# An antibody Fv against ribosomal protein L7ae

The target was the 50S ribosomal protein L7ae from Bacillota, a member of a family of RNA-binding proteins.

Target sequence: MNSGALWMASKVANTLGLAKRAGFVLVGSKMMDGIRTRKLSAVILATDASERTKKVVNDKCRYYEIPCYEHLSMPELSSALGFSHIAAVGITDEGFAKLAAASIEMR

Starting Fv: VH: EVQLQQSGAELVRPGALVKLSCKASGFTLATQVIHWVKQRPEQGLELIGWILALDRFIIYDPKFQDKASITADTSSNTAYLQLSSLTSEDTAVYYCARVDEDGNMYWGQGTTLTVSS VL: DIKMTQSPSSMSASLGESVTITCKASRDIKKNISWYQQKPWKSPKTLIYYGDELADGVPSRFSGSGSGQDYSLTISSLESDDTATYYCLQRVTLLLTFGSGTKLELK

Predicted starting complex, target first:
Amino acid sequence: MNSGALWMASKVANTLGLAKRAGFVLVGSKMMDGIRTRKLSAVILATDASERTKKVVNDKCRYYEIPCYEHLSMPELSSALGFSHIAAVGITDEGFAKLAAASIEMR
Amino acid sequence: EVQLQQSGAELVRPGALVKLSCKASGFTLATQVIHWVKQRPEQGLELIGWILALDRFIIYDPKFQDKASITADTSSNTAYLQLSSLTSEDTAVYYCARVDEDGNMYWGQGTTLTVSS
Amino acid sequence: DIKMTQSPSSMSASLGESVTITCKASRDIKKNISWYQQKPWKSPKTLIYYGDELADGVPSRFSGSGSGQDYSLTISSLESDDTATYYCLQRVTLLLTFGSGTKLELK
């Protein structure tokens, strides 16, 4: 079983952890409200989120013109942010949003 | 009780170097962002930079890149601001401030630095 | 670098009145603005974050509003304890910038 690769934080995961500790991350209802009120610079949506969740988040981000990236599994995202079960995260800070997007695009 | 205790007032000569301290109690300094902010009466509040020691992340405002050095000592739960090549423009009150995960800032009491010939 | 233009620089008002302090950002900051109160000889205290969210323990007579580039702090039912300097601060980028401050005096 490849345990080492699952626990190694990616560049995106490290960026999200830093952003959370710096107070630039919204999750749950605060994230959804942040999309609606356009407080967010980006959303990271887990690749294995349910189809209902993906539809809701993608539709809202498209409507409110928030960049949305499908990246990281739910376990990776939850572990990076220290939550037990999350499917998406919002980033308010443009610097962290840009850094996360650049890391995703290098793949 | 959560507190940031800053070092005492400093009176220094131009060209000198000074190191100001900010000791955290009631929380682990390394896990939270510590900002350093300069305040002059006529100039208001200016960000110098901030550190998140756990992540080894430090950023400076370009105006202070050649003036300031921000460090932290996790064993003493203390952040530091070092200022070099001091001039009268560096006379100010210097604050450290922590930022929680909700983005609220909590400020130390400030350290007055006077640069006088 | 984001410039925060705060006005007025100073003002006087009577007990029980309402006052409004404004900040204009040099570009859209997506409600990532905070308001601080600094009383004489004291360090700053947070009043509002994310444009309109009241910080814990702050009276509801303080309120924030605005979007895009234009933001306001309103203080209703002024009390003598409200004599202070008020600052806005943007947190949409890693390098925070402050408004120049508004000195409020009660007559």

One side of the target site was a helix bearing Leu18, Lys20, Arg21 and Ala22, followed by a loop through Gly23 and Phe24. The other side combined basic Arg38 and Lys39 with acidic Asp93 and Glu94, next to Gly95 and Phe96.

Binder residues are marked HC (heavy chain) or LC (light chain) and numbered sequentially along each chain; unmarked residues belong to the target. All structures and outcomes came from computational prediction and assessment of the interface, not from measurement. Each trial altered the working design, the best one so far, and was compared with it.

## Trial 1

The first trial combined HC Leu54→Gln + HC Val99→Asp + LC Leu94→Val. HC Leu54 in CDR-H2 had rested against Arg21, and HC Val99 in CDR-H3 had grazed Arg21 and Ala22. LC Leu94 in CDR-L3 had covered Asp93, Gly95 and Phe96, with a backbone hydrogen bond to Asp93.

The calculation strongly disfavored the set, and it was dropped. No reliable pose emerged. Burying a carboxylate or shortening a packing side chain might have been costly, but the effects could not be separated.

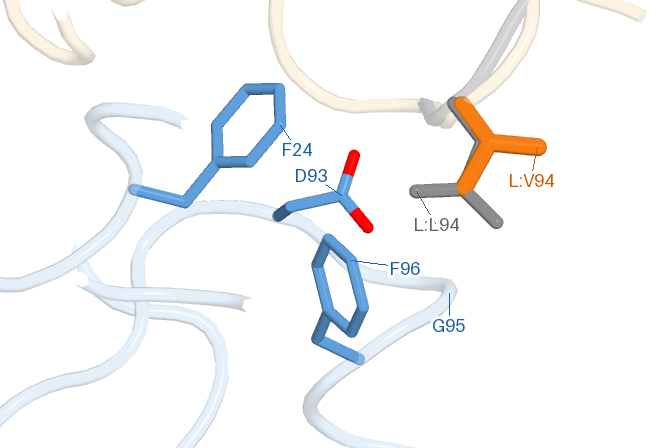
LC Leu94→Val laid onto the earlier pose, with the old side chain gray, the new one orange, and target Phe24, Asp93, Gly95 and Phe96 blue. Here and below, any dashes link polar atoms that lie close in one sampled model; only those that persist from model to model count as bonds in the text.

## Trial 2

HC Asp102→Gly removed a CDR-H3 carboxylate that had only brushed the target's Lys30.

The modelled interface was essentially unchanged, and the aspartate stayed. Glycine lightly touched Gly23, so one marginal contact had apparently replaced another.

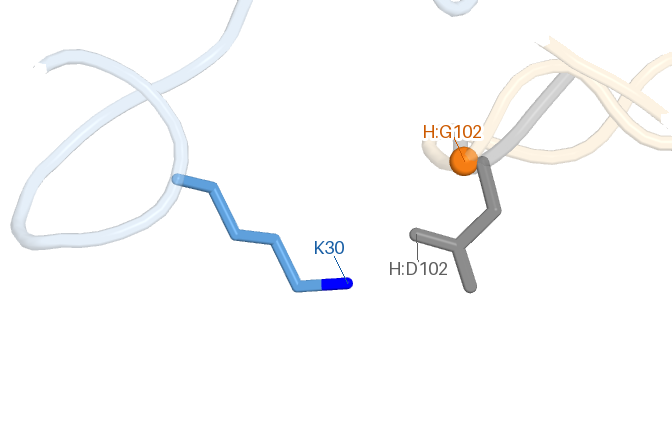
HC Asp102→Gly near target Lys30.

## Trial 3

LC Lys30→Gln + LC Lys31→Trp + LC Glu53→Tyr replaced three charged residues. In CDR-L1, LC Lys30 had formed a salt bridge with Glu94 and LC Lys31 had lain against Lys39. In CDR-L2, LC Glu53 had paired with Lys39.

The combination was computed to be highly unfavorable and was discarded. The Fv could not be placed with confidence, plausibly because it had lost charges complementary to both Glu94 and Lys39.

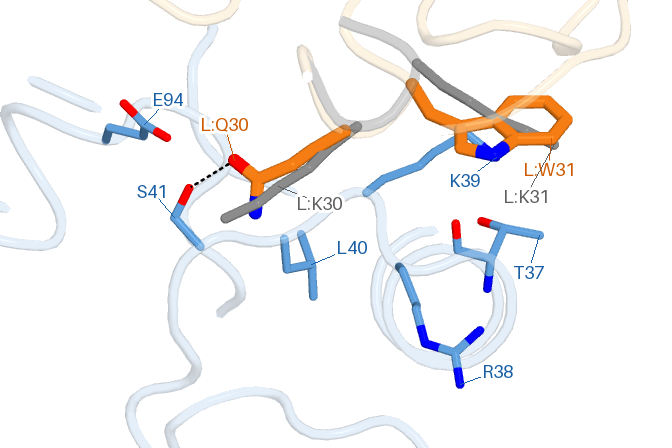
LC Lys30→Gln + LC Lys31→Trp with target Arg38, Lys39, Ser41 and Glu94.

## Trial 4

HC Val99→Trp + LC Val92→Arg enlarged two valines. The first had skimmed Arg21 and Ala22; the second, in CDR-L3, had packed against Glu94 and shared a backbone-to-backbone hydrogen bond with it.

The modelled interface deteriorated sharply, so both valines remained. Without a dependable pose, crowding by either larger side chain was only a conjecture.

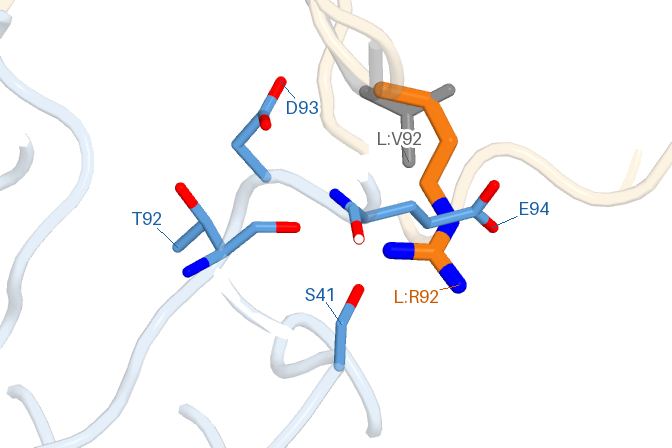
LC Val92→Arg laid onto the earlier pose, with target Ser41, Thr92, Asp93 and Glu94.

## Trial 5

The changes were HC Leu54→Asn + LC Arg27→Lys + LC Leu94→Met. HC Leu54 had contacted Arg21, LC Arg27 in CDR-L1 had paired with Glu94, and LC Leu94 had lain over Asp93, Gly95 and Phe96.

The calculation favored this set, which became the working design. HC Asn54 made no steady contact, LC Lys27 preserved the salt bridge, and LC Met94 kept the backbone bond to Asp93 while resting on Gly95 and Phe96. Elsewhere, HC Trp50 reached Ala22 and LC Arg91 gained a hydrogen bond to the Gly23 backbone, while LC Tyr50 left Thr92. Flexible methionine may have let the loops settle differently, although no change was isolated.

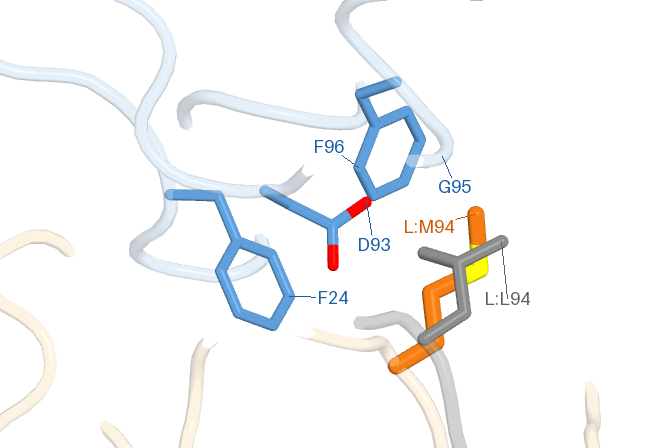
LC Leu94→Met with target Phe24, Asp93, Gly95 and Phe96.

## Trial 6

HC Ala53→Arg put a long, basic side chain at a CDR-H2 position that had no steady target contact.

The change was computed to be favorable and was carried forward. Arginine made no lasting contact either, so the contacts did not explain the gain.

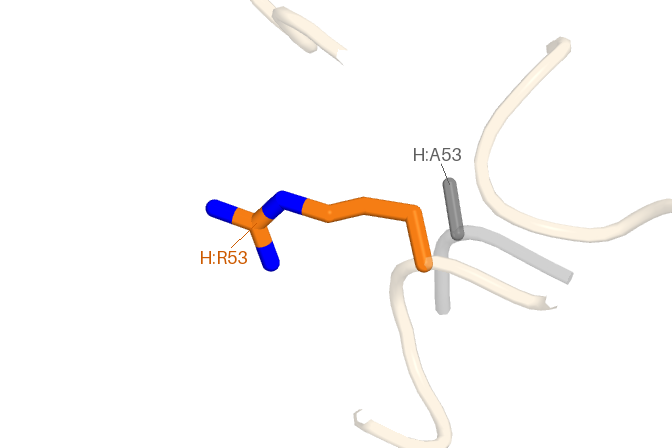
HC Ala53→Arg, with no target residue close enough to be drawn.

## Trial 7

HC Gly103→Ser + LC Val92→Asn introduced two polar side chains. HC Gly103 in CDR-H3 had just reached Gly23, and LC Val92 had met Glu94 through packing and a backbone hydrogen bond.

The pair was heavily disfavored by the calculation and was set aside. No trustworthy pose was found. CDR-H3 may have needed glycine's small size, or asparagine may have packed poorly against Glu94.

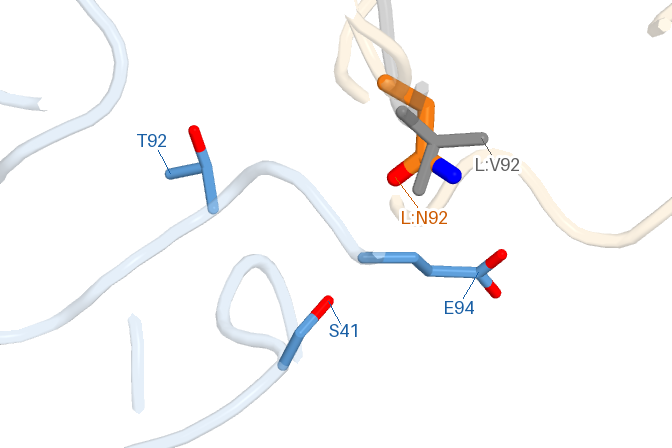
LC Val92→Asn with target Ser41, Thr92 and Glu94.

## Trial 8

LC Lys27→Ala + LC Asn32→Gln both fell in CDR-L1. The lysine had paired with Glu94, and the asparagine had hydrogen-bonded to the Lys39 backbone.

The modelled interface deteriorated greatly, and neither change was kept. The pose became uncertain. Alanine cannot form a salt bridge, and glutamine's extra methylene could have displaced the amide from its backbone partner; either might have been responsible.

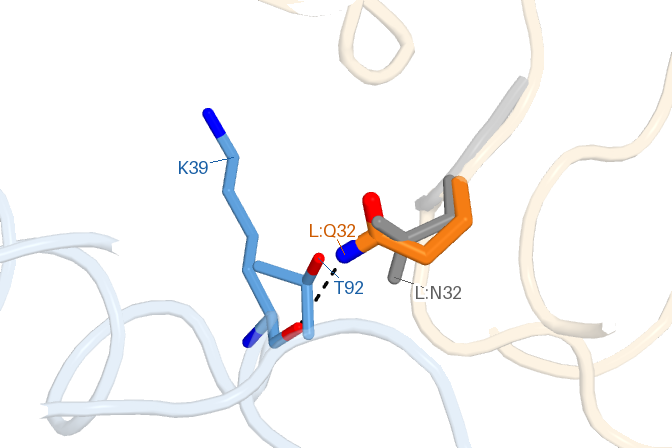
LC Asn32→Gln with target Lys39 and Thr92.

## Trial 9

Next came HC Val33→Ala + LC Lys27→Arg. The valine, in CDR-H1, had packed against Ala22, and the lysine had formed a salt bridge with Glu94.

The modelled interface improved, and both changes entered the working design. HC Ala33 only grazed Arg21 and Ala22, while the restored LC Arg27 held the bridge. HC Trp50 gained contact with Phe24 and HC Asp102 paired with target Lys30, although LC Glu53 came near the like-charged target Asp33. A smaller residue facing the helix may have allowed closer seating, but the arginine could also have contributed.

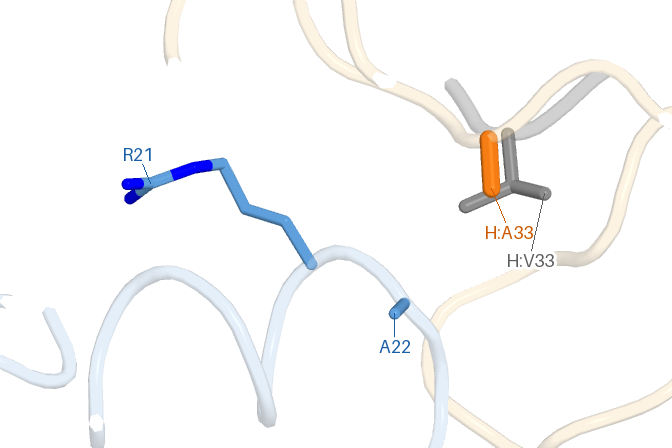
HC Val33→Ala with target Arg21 and Ala22.

## Trial 10

HC Asn54→Leu returned the starting residue to a CDR-H2 position where asparagine had made no steady contact.

This reversal was favored by the calculation and retained. Leucine again lay against Arg21, probably because its nonpolar surface suited the arginine's aliphatic stem. HC Ala33 now packed against Ala22, and the bridge from HC Asp102 to target Lys30 disappeared. The result suggested that trial 5 had gained despite its asparagine.

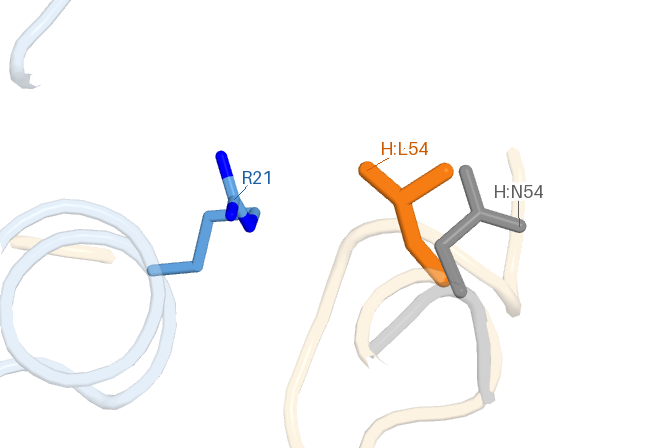
HC Asn54→Leu beside target Arg21.

## Trial 11

HC Leu29→Ile + LC Val92→Tyr altered a CDR-H1 residue without steady target contact and the valine that lay against Glu94.

The calculation showed no clear preference, and the working design stood. HC Ile29 remained out of contact, and LC Tyr92 kept both the packing and the backbone bond with Glu94. LC Lys30 lost its salt bridge to Glu94 and a hydrogen bond to Ser41. The position evidently had room for a ring, whose packing may have offset those losses.

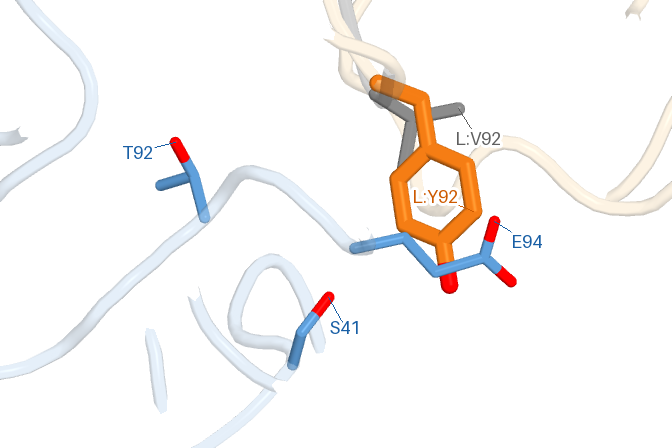
LC Val92→Tyr with target Ser41, Thr92 and Glu94.

## Trial 12

This trial joined HC Glu101→His + LC Arg27→Asn + LC Lys30→Tyr. HC Glu101 in CDR-H3 had lain along Lys20 and Arg21, forming a salt bridge with Lys20. Both LC residues had paired with Glu94, and LC Lys30 had also contacted Lys39 and Ser41.

The set was computed to be very unfavorable and was rejected. HC His101 merely brushed Lys20, Gly23 and Val25, LC Asn27 had no steady partner, and LC Tyr30 rested on Arg38 and Lys39. LC Val92 also stopped packing against Glu94. Losing charge pairing on both sides of the site at once was the likely cause.

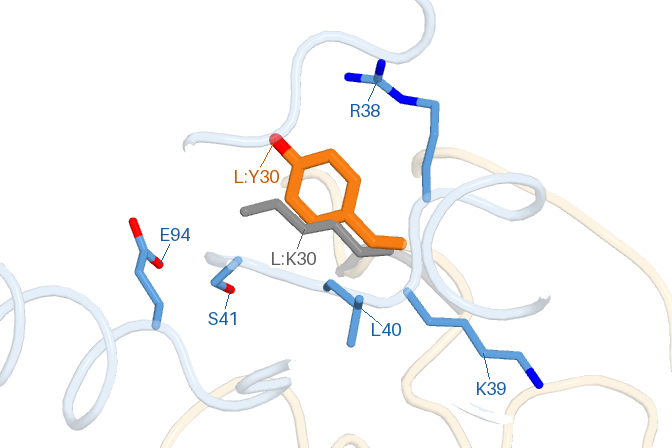
LC Lys30→Tyr with target Arg38, Lys39, Ser41 and Glu94.

## Trial 13

HC Glu101→Asn + LC Met94→Leu replaced the glutamate paired with Lys20 and the methionine covering Gly95 and Phe96.

The calculation disfavored the pair, which was not adopted. HC Asn101 had no salt bridge and only faint contact with Lys20, Gly23 and Val25. LC Leu94 kept the backbone bond and packed against Phe24, Asp93 and Phe96, while HC Trp50 lost contact with Phe96. Either the missing charge or the rearranged packing could have accounted for the decline.

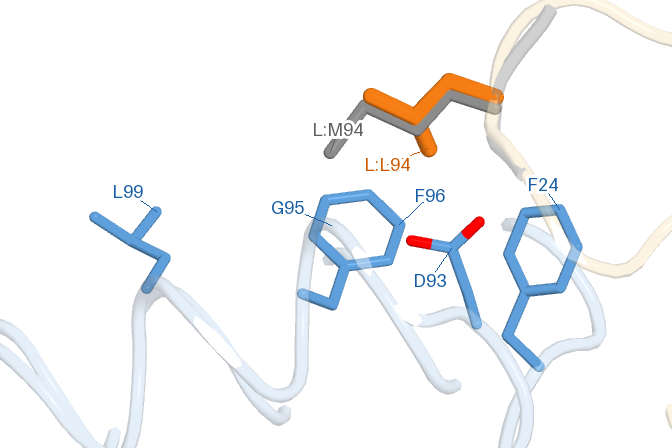
LC Met94→Leu with target Phe24, Asp93, Gly95 and Phe96.

## Trial 14

LC Met94→Arg was tried alone. Methionine had rested on Gly95 and Phe96, its backbone bonded to Asp93.

The change was computed to be roughly neutral, and methionine stayed. Arginine preserved those contacts and added packing against Asp93, but no salt bridge. Its long, flexible stem probably stood in for methionine.

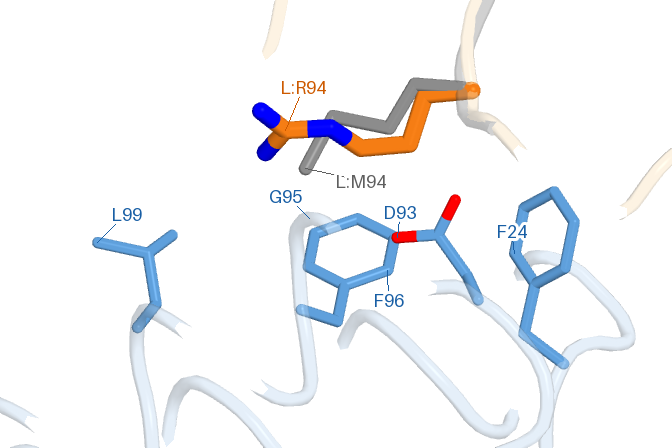
LC Met94→Arg with target Phe24, Asp93, Gly95 and Phe96.

## Trial 15

HC Glu101→Asp + LC Met94→Leu shortened the acid that lay along Lys20 and Arg21 and put a branched residue in place of the methionine over Gly95 and Phe96.

The modelled interface deteriorated, leaving the working design as it was. HC Asp101 kept the Lys20 salt bridge but lost glutamate's packing, and LC Leu94 made the same contacts as in trial 13. Preserving the charge was therefore not enough in this pairing. Glutamate's length may have mattered, or the leucine common to both trials may have carried the cost.

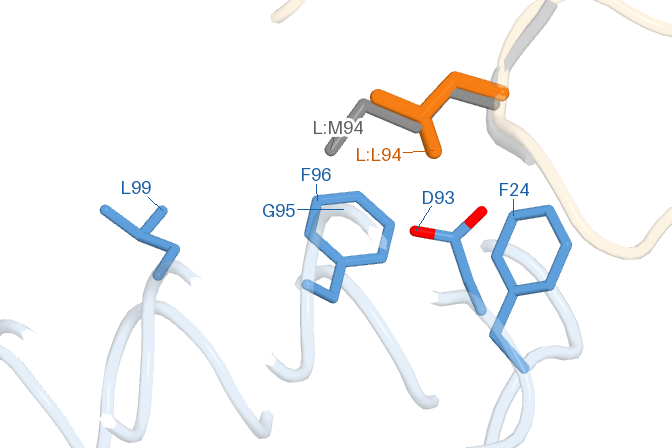
LC Met94→Leu among target Phe24, Asp93, Gly95, Phe96 and Leu99.

## Trial 16

HC Leu52→Val trimmed a CDR-H2 side chain that had spanned Leu18, Arg21 and Ala22.

The modelled interface neither improved nor deteriorated appreciably, so leucine was kept. Valine held Leu18 and Arg21 but not Ala22, and HC Asp102 regained its bridge to target Lys30. A smaller aliphatic residue seemed sufficient here.

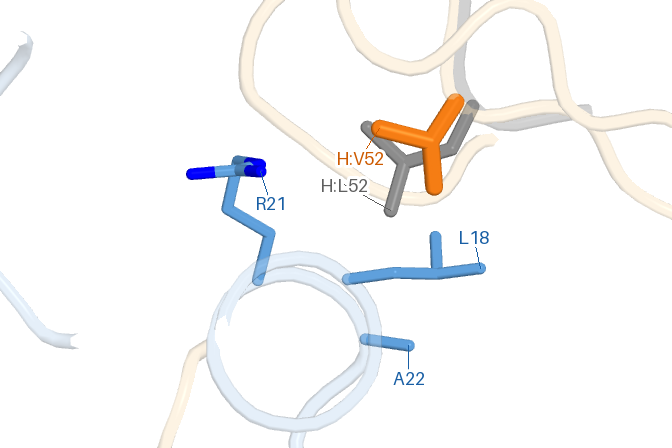
HC Leu52→Val with target Leu18, Arg21 and Ala22.

## Trial 17

HC Asp100→Ile made a CDR-H3 residue nonpolar. The aspartate had lightly touched Arg21, Ala22 and Gly23.

The calculation rated the two about equally, and the change was not taken up. Isoleucine made the same glancing contacts, suggesting that this side chain contributed little to recognition.

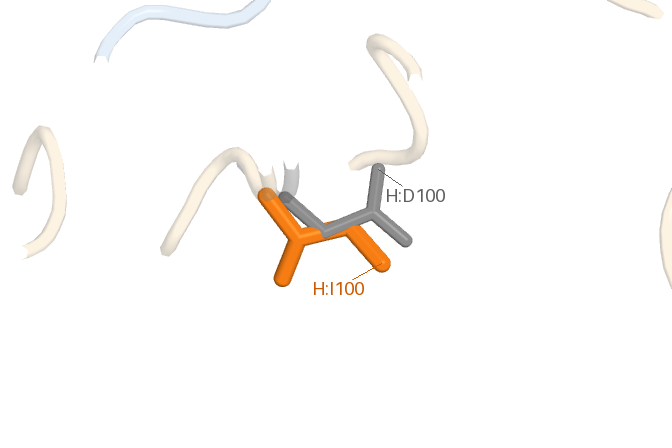
HC Asp100→Ile, with no target residue near enough to be drawn.

## Trial 18

The changes were HC Leu54→Met + HC Gly103→Leu + LC Thr93→Leu. HC Leu54 had lain against Arg21, HC Gly103 had grazed Gly23, and the backbone of LC Thr93 in CDR-L3 had bonded to Asp93.

The combination was strongly disfavored by the calculation and was dropped. HC Met54 still met Arg21, HC Leu103 pressed against Gly23, LC Leu93 kept its bond while packing against Glu94, and LC Met94 reached Leu99. However, HC Ala33 lost its packing against Ala22, LC Lys30 its packing against Lys39, and LC Asn32 its bond to the Lys39 backbone. Added bulk may have shifted the Fv away from established contacts.

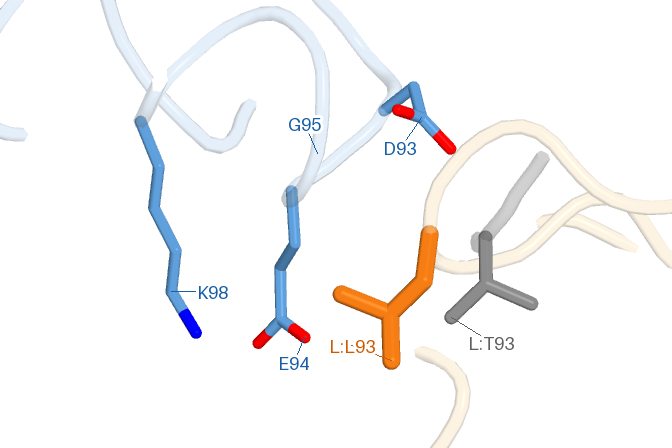
LC Thr93→Leu with target Asp93, Glu94, Gly95 and Lys98.

## The resulting design

The best design was the one reached in trial 10, computed to be far more favorable than the start. Its net changes were HC Val33→Ala + HC Ala53→Arg + LC Leu94→Met.

Final Fv: VH: EVQLQQSGAELVRPGALVKLSCKASGFTLATQAIHWVKQRPEQGLELIGWILRLDRFIIYDPKFQDKASITADTSSNTAYLQLSSLTSEDTAVYYCARVDEDGNMYWGQGTTLTVSS VL: DIKMTQSPSSMSASLGESVTITCKASRDIKKNISWYQQKPWKSPKTLIYYGDELADGVPSRFSGSGSGQDYSLTISSLESDDTATYYCLQRVTMLLTFGSGTKLELK

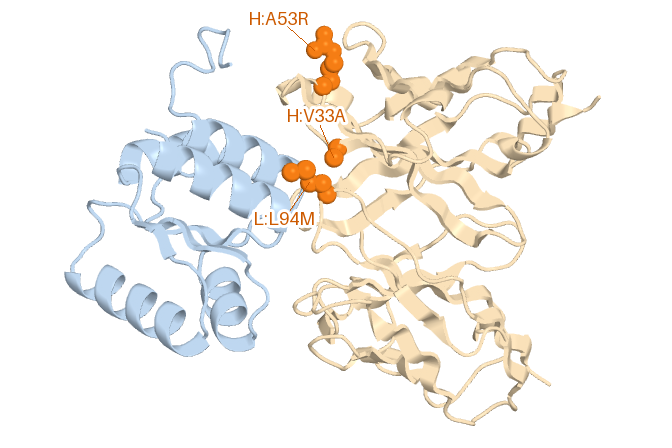
The whole final complex, with the target pale blue, the binder pale orange and the side chains that differ from the start as orange spheres.

## What the target wants from a binder

Along the helix from Leu18 to Ala22, the predictions favored a nonpolar surface flanked by acids. HC Trp50, HC Leu52, HC Leu54 and HC Phe57 supplied the packing, while HC Asp55 paired with Arg21 and HC Glu101 with Lys20. Single changes supported leucine over asparagine at HC 54 and, for no evident reason, arginine over alanine at HC 53. Alanine at HC 33 was favored as part of a pair.

Across the site, the favored designs matched charges: LC Arg27 and LC Lys30 met Glu94, and LC Glu53 met Lys39. LC Asn32 and LC Arg91 bonded to the target's backbone, and the backbone of LC 92 to 94 bonded to Asp93 and Glu94. A long, flexible side chain at LC 94, methionine or arginine, appeared to suit Gly95 and Phe96.

The predictions disfavored removing several salt bridges together, and combinations that replaced HC Val99, HC Glu101, HC Gly103 or LC Asn32, although none of these positions was tested alone. Tyrosine was tolerated at LC 92, whereas sets with arginine or asparagine there fared badly. The changes tried at HC 52, HC 100 and HC 102 made little computed difference. Extra packing was not favored when it came at the expense of the contacts with Ala22 and Lys39.